# Mutating an antibody against ribosomal protein eL20

The target is large ribosomal subunit protein eL20 from Candidatus Marsarchaeota.

Target sequence: MITQKVFKVAGVMKSSFGWQRFTKYVLAPNEKVALERIYSIIGSKHRLKRFQIKIQEIKPVENTEEIQDPIIRSFVEQKV

Starting antibody Fv, numbered sequentially along each chain: VH: QVQLVQSGAEVKKPGASVKVSCKASGYSFTSYSIHWVRQAPGQGLEWMGEIFPLIGQTNYNEKFKSRVTMTRDTSTSTVYMELSSLRSEDTAVYYCARVWDGEGLDLWGQGTTVTVSS VL: DIQMTQSPSSLSASVGDRVTITCRASQGINNYLAWYQQKPGKAPKLLIYSASKLQTGVPSRFSGSGSGTDFTFTISSLQPEDIATYYCQQNLSATYTFGQGTKLEIK

A model of the two together, with the target as the first chain:
């Protein structure tokens, strides 16, 4: 049974004026899957290739109250 | 104990290469990028580049891009910075440092002195 | 690249003085600015991050302010152990840059 975790991923991504910082939260079973999902989300939304997305941090979120993405937060806080 | 420990001082001749190691301990090595910053004698801090250890992705300062290579070994929690075609201007202290959540370089190695002399 | 210009390049002050160092970015960097202290023969130490947030363990006499392009670092009451060179650094872009440093001496 593969348990999903919430990962916080931070870094910089290419923009029309240079680079801009991002922080995203994603559900994944491990860091490598989380990274692939982040590349997919950012690449699709911003039309960026992998070399235009520089990852600086990826770690599991242990306290669900620090999750800032309302969709992810709602999913985790769904009960029962 | 959260720390970055660097390899010892090096003396090199012009045209040679140097490879400095930076071993992380006490935290999740693959979770944070490691940056390299150098400081020539009596000068300020100069950012050289970074590596994200999970996937080995690098990002170099354009000034050094043709001469610098950063690598990592996840099995030993160690990053490496190699600078080739050394010149006397490359005489400096070389630091590795960890970025924390994009908020700054919160953990620094002790520095590695590289002296380039004829 | 985003250029960081510190002012002054050096200054001398007495114990107890209020010390102010400024840092100007060549373009807007929001609040993505850090301040470092470096004592002779030592690695730099992070003091302030996100322009104004104090790093854990840093004395409260240190503070930072500003956003956009103009930033200020302040020591409210200078102590003898504050002799150091201070650097600002932008961390918005993929290429990080430091200011040239401000050498602080005590009279």
């Amino acid at each position: 049974m593969i348990t999903q975790k919430v990962f916080k991923v931070a870094g910089v991504m290419k923009s029309s004026f240079g680079w801009q910082r991002f922080t995203k939260y994603v559900l994944a079973p491990n860091e490598k899957v989380a990274l692939e999902r982040i590349y997919s989300i950012i690449g699709s939304k911003h039309r960026l290739k992998r070399f235009q997305i520089k990852i600086q941090e990826i770690k599991p979120v242990e306290n669900t109250e620090e999750i800032q993405d309302p969709i992810i937060r709602s999913f985790v806080e769904q009960k029962v | 104990q959260v720390q970055l420990v660097q390899s010892g001082a090096e003396v090199k001749k012009p045209g040679a290469s140097v490879k400095v190691s930076c071993k992380a301990s006490g935290y999740s090595f693959t979770s944070y990028s490691i940056h390299w910053v150098r400081q020539a004698p009596g000068q300020g801090l100069e950012w050289m580049g970074e590596i994200f250890p999970l996937i080995g992705q690098t990002n170099y300062n354009e000034k050094f891009k043709s001469r610098v290579t950063m690598t990592r070994d996840t099995s030993t929690s160690t990053v490496y910075m190699e600078l080739s075609s050394l010149r006397s201007e490359d005489t400096a202290v070389y630091y590795c440092a960890r970025v924390w959540d994009g908020e700054g370089l919160d953990l620094w190695g002790q520095g590695t002195t590289v002296t380039v002399s004829s | 690249d985003i250029q960081m210009t510190q002012s002054p390049s050096s200054l001398s002050a007495s114990v107890g003085d209020r010390v102010t160092i400024t840092c100007r970015a060549s373009q807007g960097i929001n609040n993505y600015l850090a301040w470092y202290q470096q004592k002779p023969g030592k690695a730099p130490k992070l003091l302030i991050y996100s322009a104004s947030k104090l790093q854990t363990g840093v004395p409260s006499r240190f503070s930072g302010s500003g956003s956009g392009t103009d930033f200020t670092f302040t020591i409210s009451s200078l102590q003898p152990e504050d002799i150091a060179t201070y650097y600002c650094q932008q961390n918005l872009s993929a290429t990080y840059t430091f200011g040239q440093g401000t050498k602080l001496e005590i009279k």

All structures and effects here come from comparing computed models, and none is measured.

## Trial 1: heavy-chain S33Q, N59I and G102D

Problem: S33 pairs backbones with target Q56, N59 rests against target K54, and G102 grazes target R21. What do larger side chains do here?

Solution: Predicted binding is much weaker than for the starting design, the first template for mutation. No reliable pose emerges, so the cause is unclear.

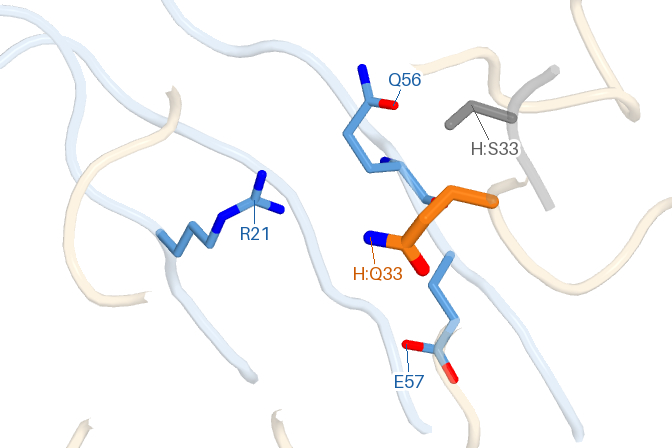
Heavy-chain S33Q near target R21, Q56 and E57, with the old side chain gray, the new one orange and target residues blue. Here and below, any dashes link polar atoms that lie close in one sampled model; the text counts only contacts that most of the models share.

## Trial 2: heavy-chain S31N and F52V

Problem: S31 hydrogen-bonds to the backbone of target I58, while F52 lies along target I55 through I58. How do asparagine and valine compare?

Solution: The variant is predicted to bind more weakly. Its placement is uncertain, though valine may cover less of the strand than the ring does.

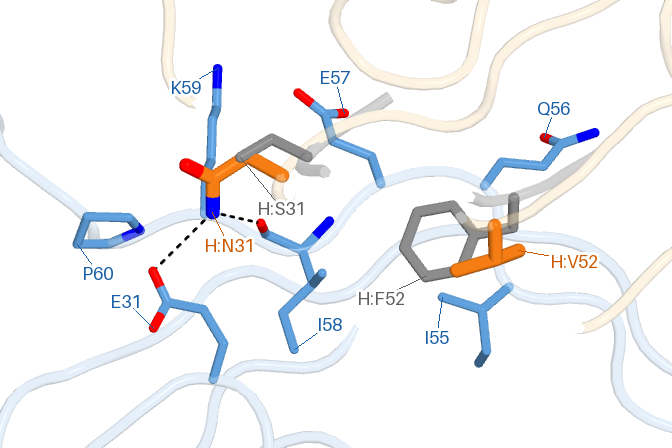
Heavy-chain S31N and F52V with target E31 and I55 through P60.

## Trial 3: heavy-chain S31D and Q57E, light-chain A94V

Problem: S31 bonds to target I58, Q57 to the backbone of target I53 and I55, and A94 touches target W19. What follows from adding acids and a valine?

Solution: Predicted binding is far weaker, with no dependable pose. One possible factor is that glutamate cannot donate hydrogen bonds to backbone carbonyls as glutamine can.

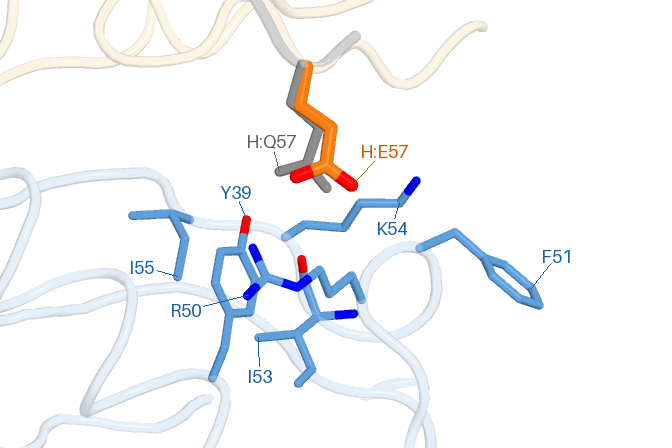
Heavy-chain Q57E, overlaid on the template's pose, near target Y39, R50, I53 and I55.

## Trial 4: heavy-chain S31R, V99L and D101G

Problem: S31 bonds to target I58, and V99 touches target Q56. D101 forms a salt bridge with target K8 but sits near the like charge of target E57. How does shifting the charges play out?

Solution: This design is predicted to bind more tightly and becomes the template. R31 keeps the backbone pairing, forms a salt bridge with target E31 and lies against target I58 and P60. L99 still touches Q56. G101 gives up the K8 bridge but keeps a backbone bond to E57. Better charge matching is a plausible reason, though no mutation is tested alone.

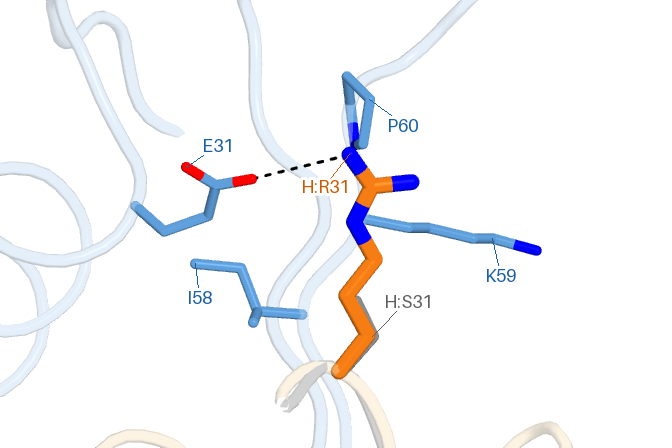
Heavy-chain S31R with target E31, I58, K59 and P60.

## Trial 5: heavy-chain H35L and Q57F, light-chain L92F

Problem: H35 skims target Q56, and L92 skims target V12, W19 and R21. Q57 bonds to target Y39 and the backbone of R50, I53 and I55. How do these nonpolar replacements fare?

Solution: Predicted binding is much weaker, and the model finds no convincing pose. Phenylalanine cannot make the side-chain hydrogen bonds of Q57, which may contribute.

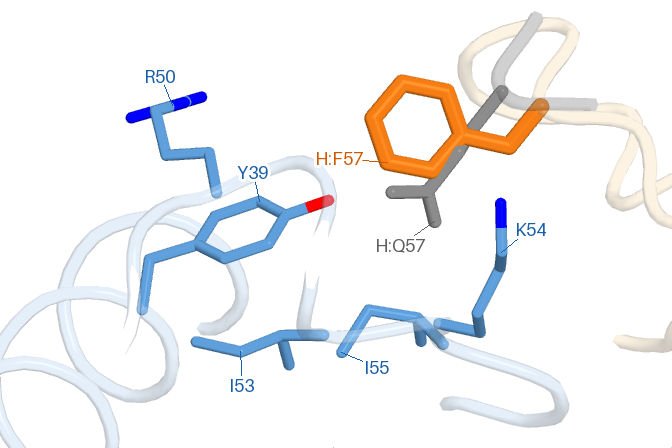
Heavy-chain Q57F with target Y39, R50 and I53 through I55.

## Trial 6: heavy-chain F52Q, light-chain Y32W and A94P

Problem: F52 covers target I55 through I58, Y32 meets target R21, and A94 meets target W19. What is their combined effect?

Solution: Predicted binding is about unchanged, so the template stays. Q52 reaches only target I55 and Q56, and the heavy-chain R31 salt bridge disappears. W32 still meets R21, while P94 adds target V12 and heavy-chain L54 adds target I58. Gains may offset losses.

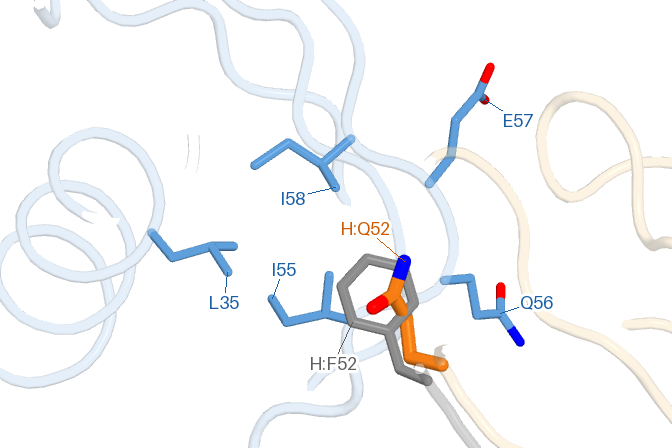
Heavy-chain F52Q with target L35 and I55 through I58.

## Trial 7: heavy-chain F52L and L99F, light-chain L92I

Problem: F52 spans target I55 through I58, L99 touches target Q56, and L92 brushes target V12, W19 and R21. Does rearranging hydrophobic bulk matter?

Solution: The antibody is predicted to bind more weakly. L52 retains only target I55, and heavy-chain G102 loses its backbone bond to R21. New packing by F99 on R21, and by I92 on target Q20 and R21, apparently fails to compensate.

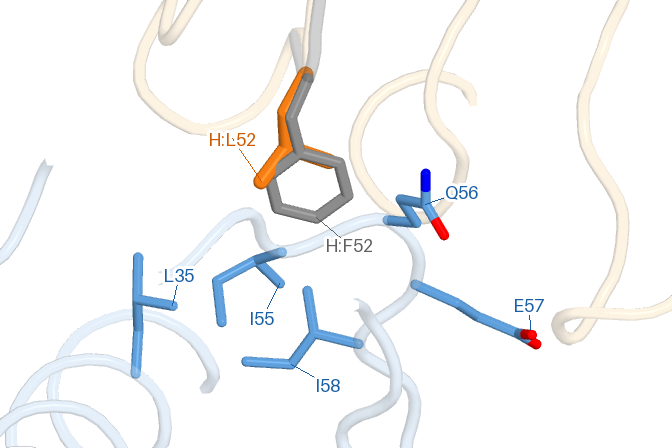
Heavy-chain F52L with target L35 and I55 through I58.

## Trial 8: heavy-chain F52L and L54S

Problem: F52 lies on target I55 through I58, and L54 on the target helix at E31, K32 and L35. What happens when both shrink?

Solution: Predicted binding is far weaker. No pose is trustworthy, but reduced hydrophobic cover of the strand and helix is a reasonable guess.

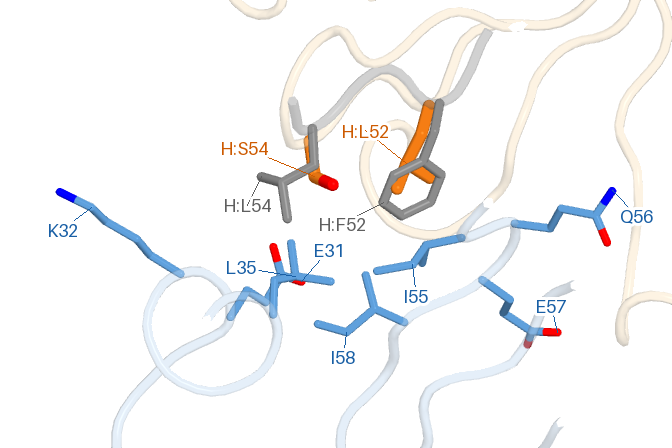
Heavy-chain F52L and L54S with target E31, K32, L35 and I55 through I58.

## Trial 9: heavy-chain Y32H, light-chain L92A

Problem: Y32 leans on target E57, and L92 only grazes target V12, W19 and R21. How do smaller residues perform?

Solution: Predicted binding is stronger, and both mutations enter the template. H32 keeps the packing and adds a hydrogen bond to E57, while A92 stays peripheral. Pairing a donor with that carboxylate may help, although the alanine's share is unknown.

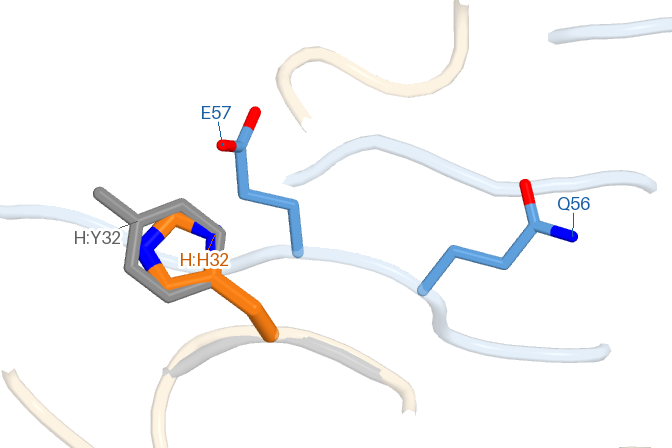
Heavy-chain Y32H with target Q56 and E57.

## Trial 10: heavy-chain F52P and G101A, light-chain A92S

Problem: F52 covers target I55 through I58, G101 bonds through its backbone to target E57, and A92 lies loosely near target W19 and R21. How does the interface respond?

Solution: The variant is predicted to bind much more weakly and has no settled pose. Proline removes the aromatic ring, and both heavy-chain mutations restrict the backbone, possibly disturbing the loops.

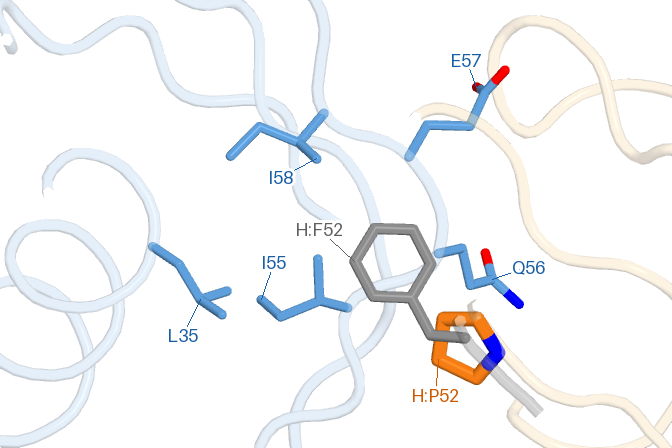
Heavy-chain F52P with target L35 and I55 through I58.

## Trial 11: heavy-chain Q57W and G102D, light-chain N91Q

Problem: Q57 bonds to target Y39 and the backbone of I53 and I55. G102 and N91 both make backbone bonds to target R21. What do bulkier residues bring?

Solution: Weaker binding is predicted. W57 trades its hydrogen bonds for packing on target F51, I53 and K54. D102 makes no lasting contact, while Q91 keeps its bond. The lost hydrogen bonds probably outweigh the added packing.

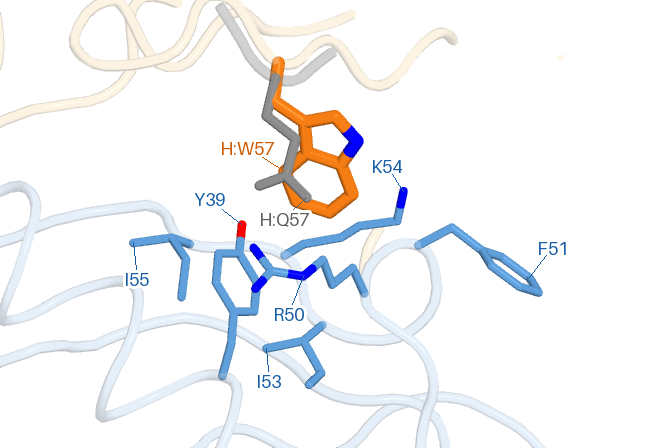
Heavy-chain Q57W with target Y39, R50, F51 and I53 through I55.

## Trial 12: heavy-chain F52Y, light-chain A92L and A94W

Problem: F52 rests on target I55 through I58, A92 skims the area around target R21, and A94 touches target W19. What does enlarging each do?

Solution: Predicted binding is much weaker. Y52 no longer touches target E57, L92 remains marginal, and W94 still meets W19. These modest changes do not explain so large a drop.

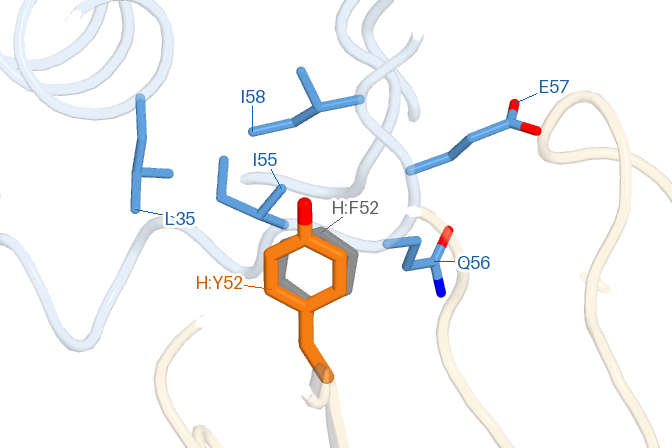
Heavy-chain F52Y with target L35 and I55 through I58.

## Trial 13: heavy-chain F52M, light-chain A92P

Problem: F52 packs along target I55 through I58, and A92 brushes target W19, R21 and their neighbors. How do a flexible side chain and a rigid proline fare?

Solution: This pair is predicted to bind more weakly. M52 misses target I58, and light-chain N91 loses its bond to R21, perhaps because the adjacent proline alters the loop. Heavy-chain I55 and Q57 also leave target Y39.

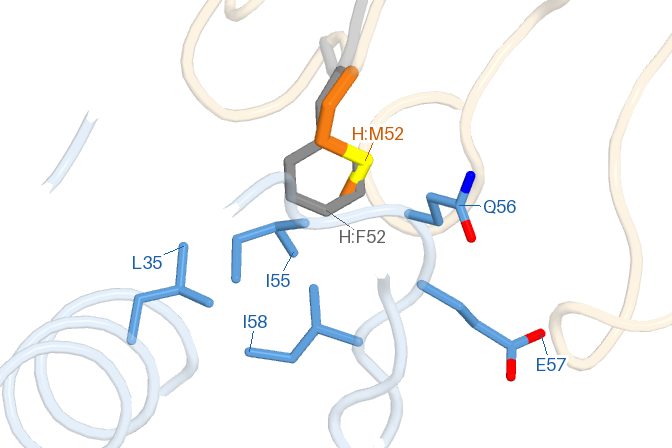
Heavy-chain F52M with target L35 and I55 through I58.

## Trial 14: heavy-chain F52L, light-chain S93L and Y96F

Problem: F52 covers target I55 through I58, S93 touches target W19, and Y96 hydrogen-bonds to target Q56. What results from this combination?

Solution: Predicted binding is far weaker. L52 again holds only I55, L93 stays on W19, and F96 lacks the hydroxyl that bonded to Q56. Reduced strand coverage may contribute, but the effects cannot be separated.

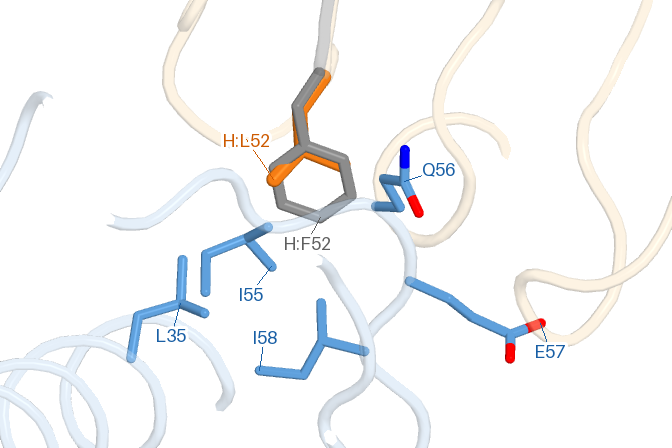
Heavy-chain F52L with target L35 and I55 through I58.

## Trial 15: heavy-chain L54F and G102A, light-chain Y96W

Problem: L54 contacts target E31 and L35, G102 bonds through its backbone to target R21, and Y96 bonds to target Q56. How does extra bulk affect them?

Solution: The design is predicted to bind more tightly and becomes the template. F54 adds target K32, and the A102 backbone bonds to both R21 and target E57. W96 loses the Q56 bond, which is evidently dispensable here, while heavy-chain S33 gains one to that residue's backbone. Broader helix coverage and the added bonds may together account for the gain.

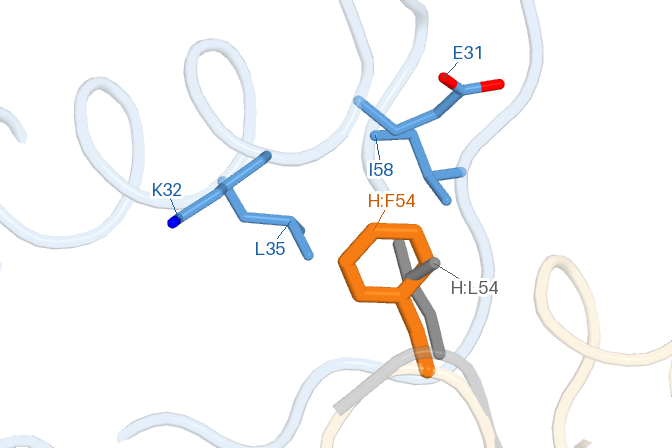
Heavy-chain L54F with target E31, K32, L35 and I58.

## Trial 16: heavy-chain Q57F and G101K, light-chain Y32I

Problem: Q57 bonds to the backbone of target I53 and I55, G101 bonds to target E57, and Y32 lies against target R21. What do these replacements change?

Solution: Much weaker binding is predicted, without a reliable pose. Every Q57 replacement so far has accompanied a predicted loss, suggesting that its amide matters, though other mutations always came along.

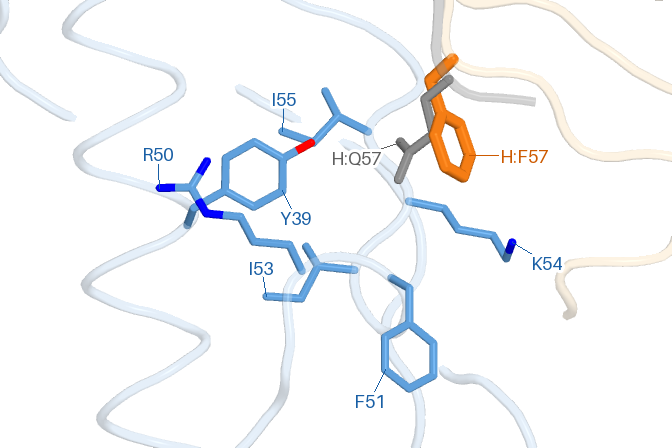
Heavy-chain Q57F with target Y39, R50, F51 and I53 through I55.

## Trial 17: heavy-chain F52A and A102Q

Problem: F52 contacts target L35 and I55 through I58, while the A102 backbone bonds to target R21 and E57. What if one shrinks as the other grows?

Solution: Predicted binding is far weaker. Q102 reaches target A10, G11 and Q56, but A52 scarcely meets I55. The heavy-chain R31 salt bridge and the light-chain N91 bond to R21 also vanish. The new contacts seemingly cannot make up for these losses.

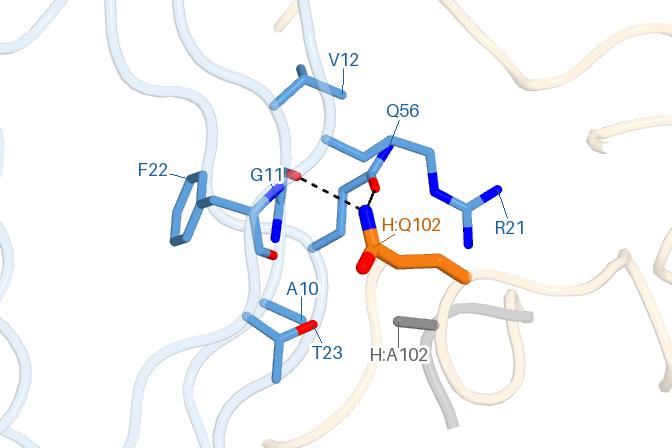
Heavy-chain A102Q with target A10, G11, V12, R21 and Q56.

## Trial 18: heavy-chain W100F, light-chain A92L

Problem: W100 only skims target E57, and A92 grazes target V12, W19, Q20 and R21. Do such marginal positions matter?

Solution: The variant is predicted to bind more weakly. F100 remains marginal and L92 now packs against R21, so the contacts offer no clear explanation.

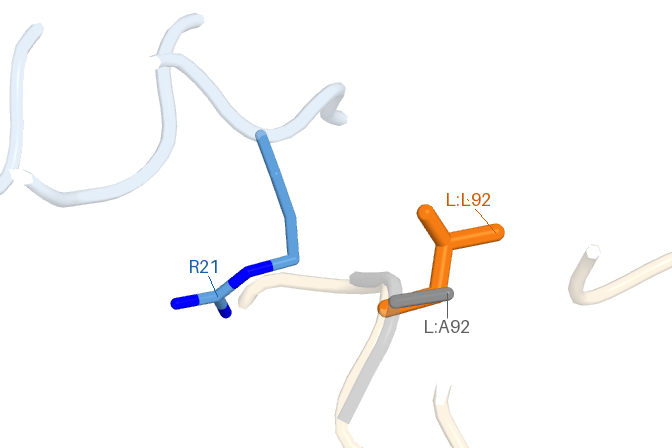
Light-chain A92L with target R21.

## The best design

The template from trial 15 is best overall. It carries heavy-chain S31R, Y32H, L54F, V99L, D101G and G102A, plus light-chain L92A and Y96W. It is predicted to bind far more tightly than the start, with moderate confidence in the modelled interface.

Final sequence: VH: QVQLVQSGAEVKKPGASVKVSCKASGYSFTRHSIHWVRQAPGQGLEWMGEIFPFIGQTNYNEKFKSRVTMTRDTSTSTVYMELSSLRSEDTAVYYCARLWGAEGLDLWGQGTTVTVSS VL: DIQMTQSPSSLSASVGDRVTITCRASQGINNYLAWYQQKPGKAPKLLIYSASKLQTGVPSRFSGSGSGTDFTFTISSLQPEDIATYYCQQNASATWTFGQGTKLEIK

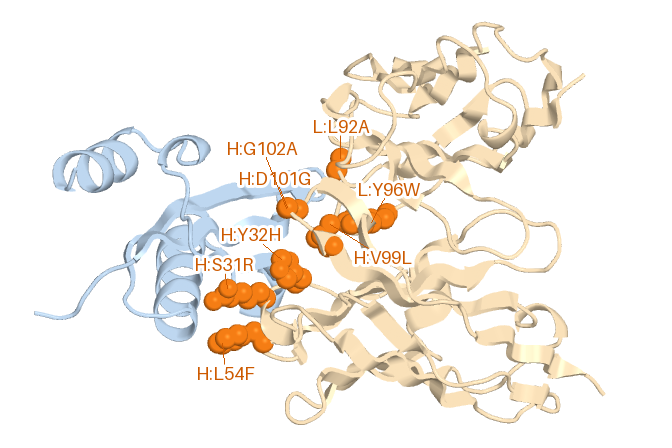
The whole final complex, with the target pale blue, the antibody pale orange and side chains that differ from the start as orange spheres.

## What this target wants

The predictions favor a heavy chain that grips the target strand from I53 to I58. Heavy-chain R31 and S33 pair with its backbone, Q57 offers an amide to it, E50 bonds to target Q56, and F52 lies across it. At the neighboring target helix, the favored design has arginine at heavy-chain 31 for E31 and phenylalanine at heavy-chain 54 for E31, K32 and L35.

Around target E57 and R21, the models favor a hydrogen-bond donor at heavy-chain 32 and small, uncharged residues at heavy-chain 101 and 102, which bond through their backbones. Light-chain Y32, N91 and A94 support target R21 and W19, with alanine favored at light-chain 92.

The predictions argue against acids at heavy-chain 31, 57, 101 and 102, aromatics at heavy-chain 57, and replacing heavy-chain F52, where only a glutamine-containing variant breaks even. Because every trial combines mutations, these preferences remain inferences.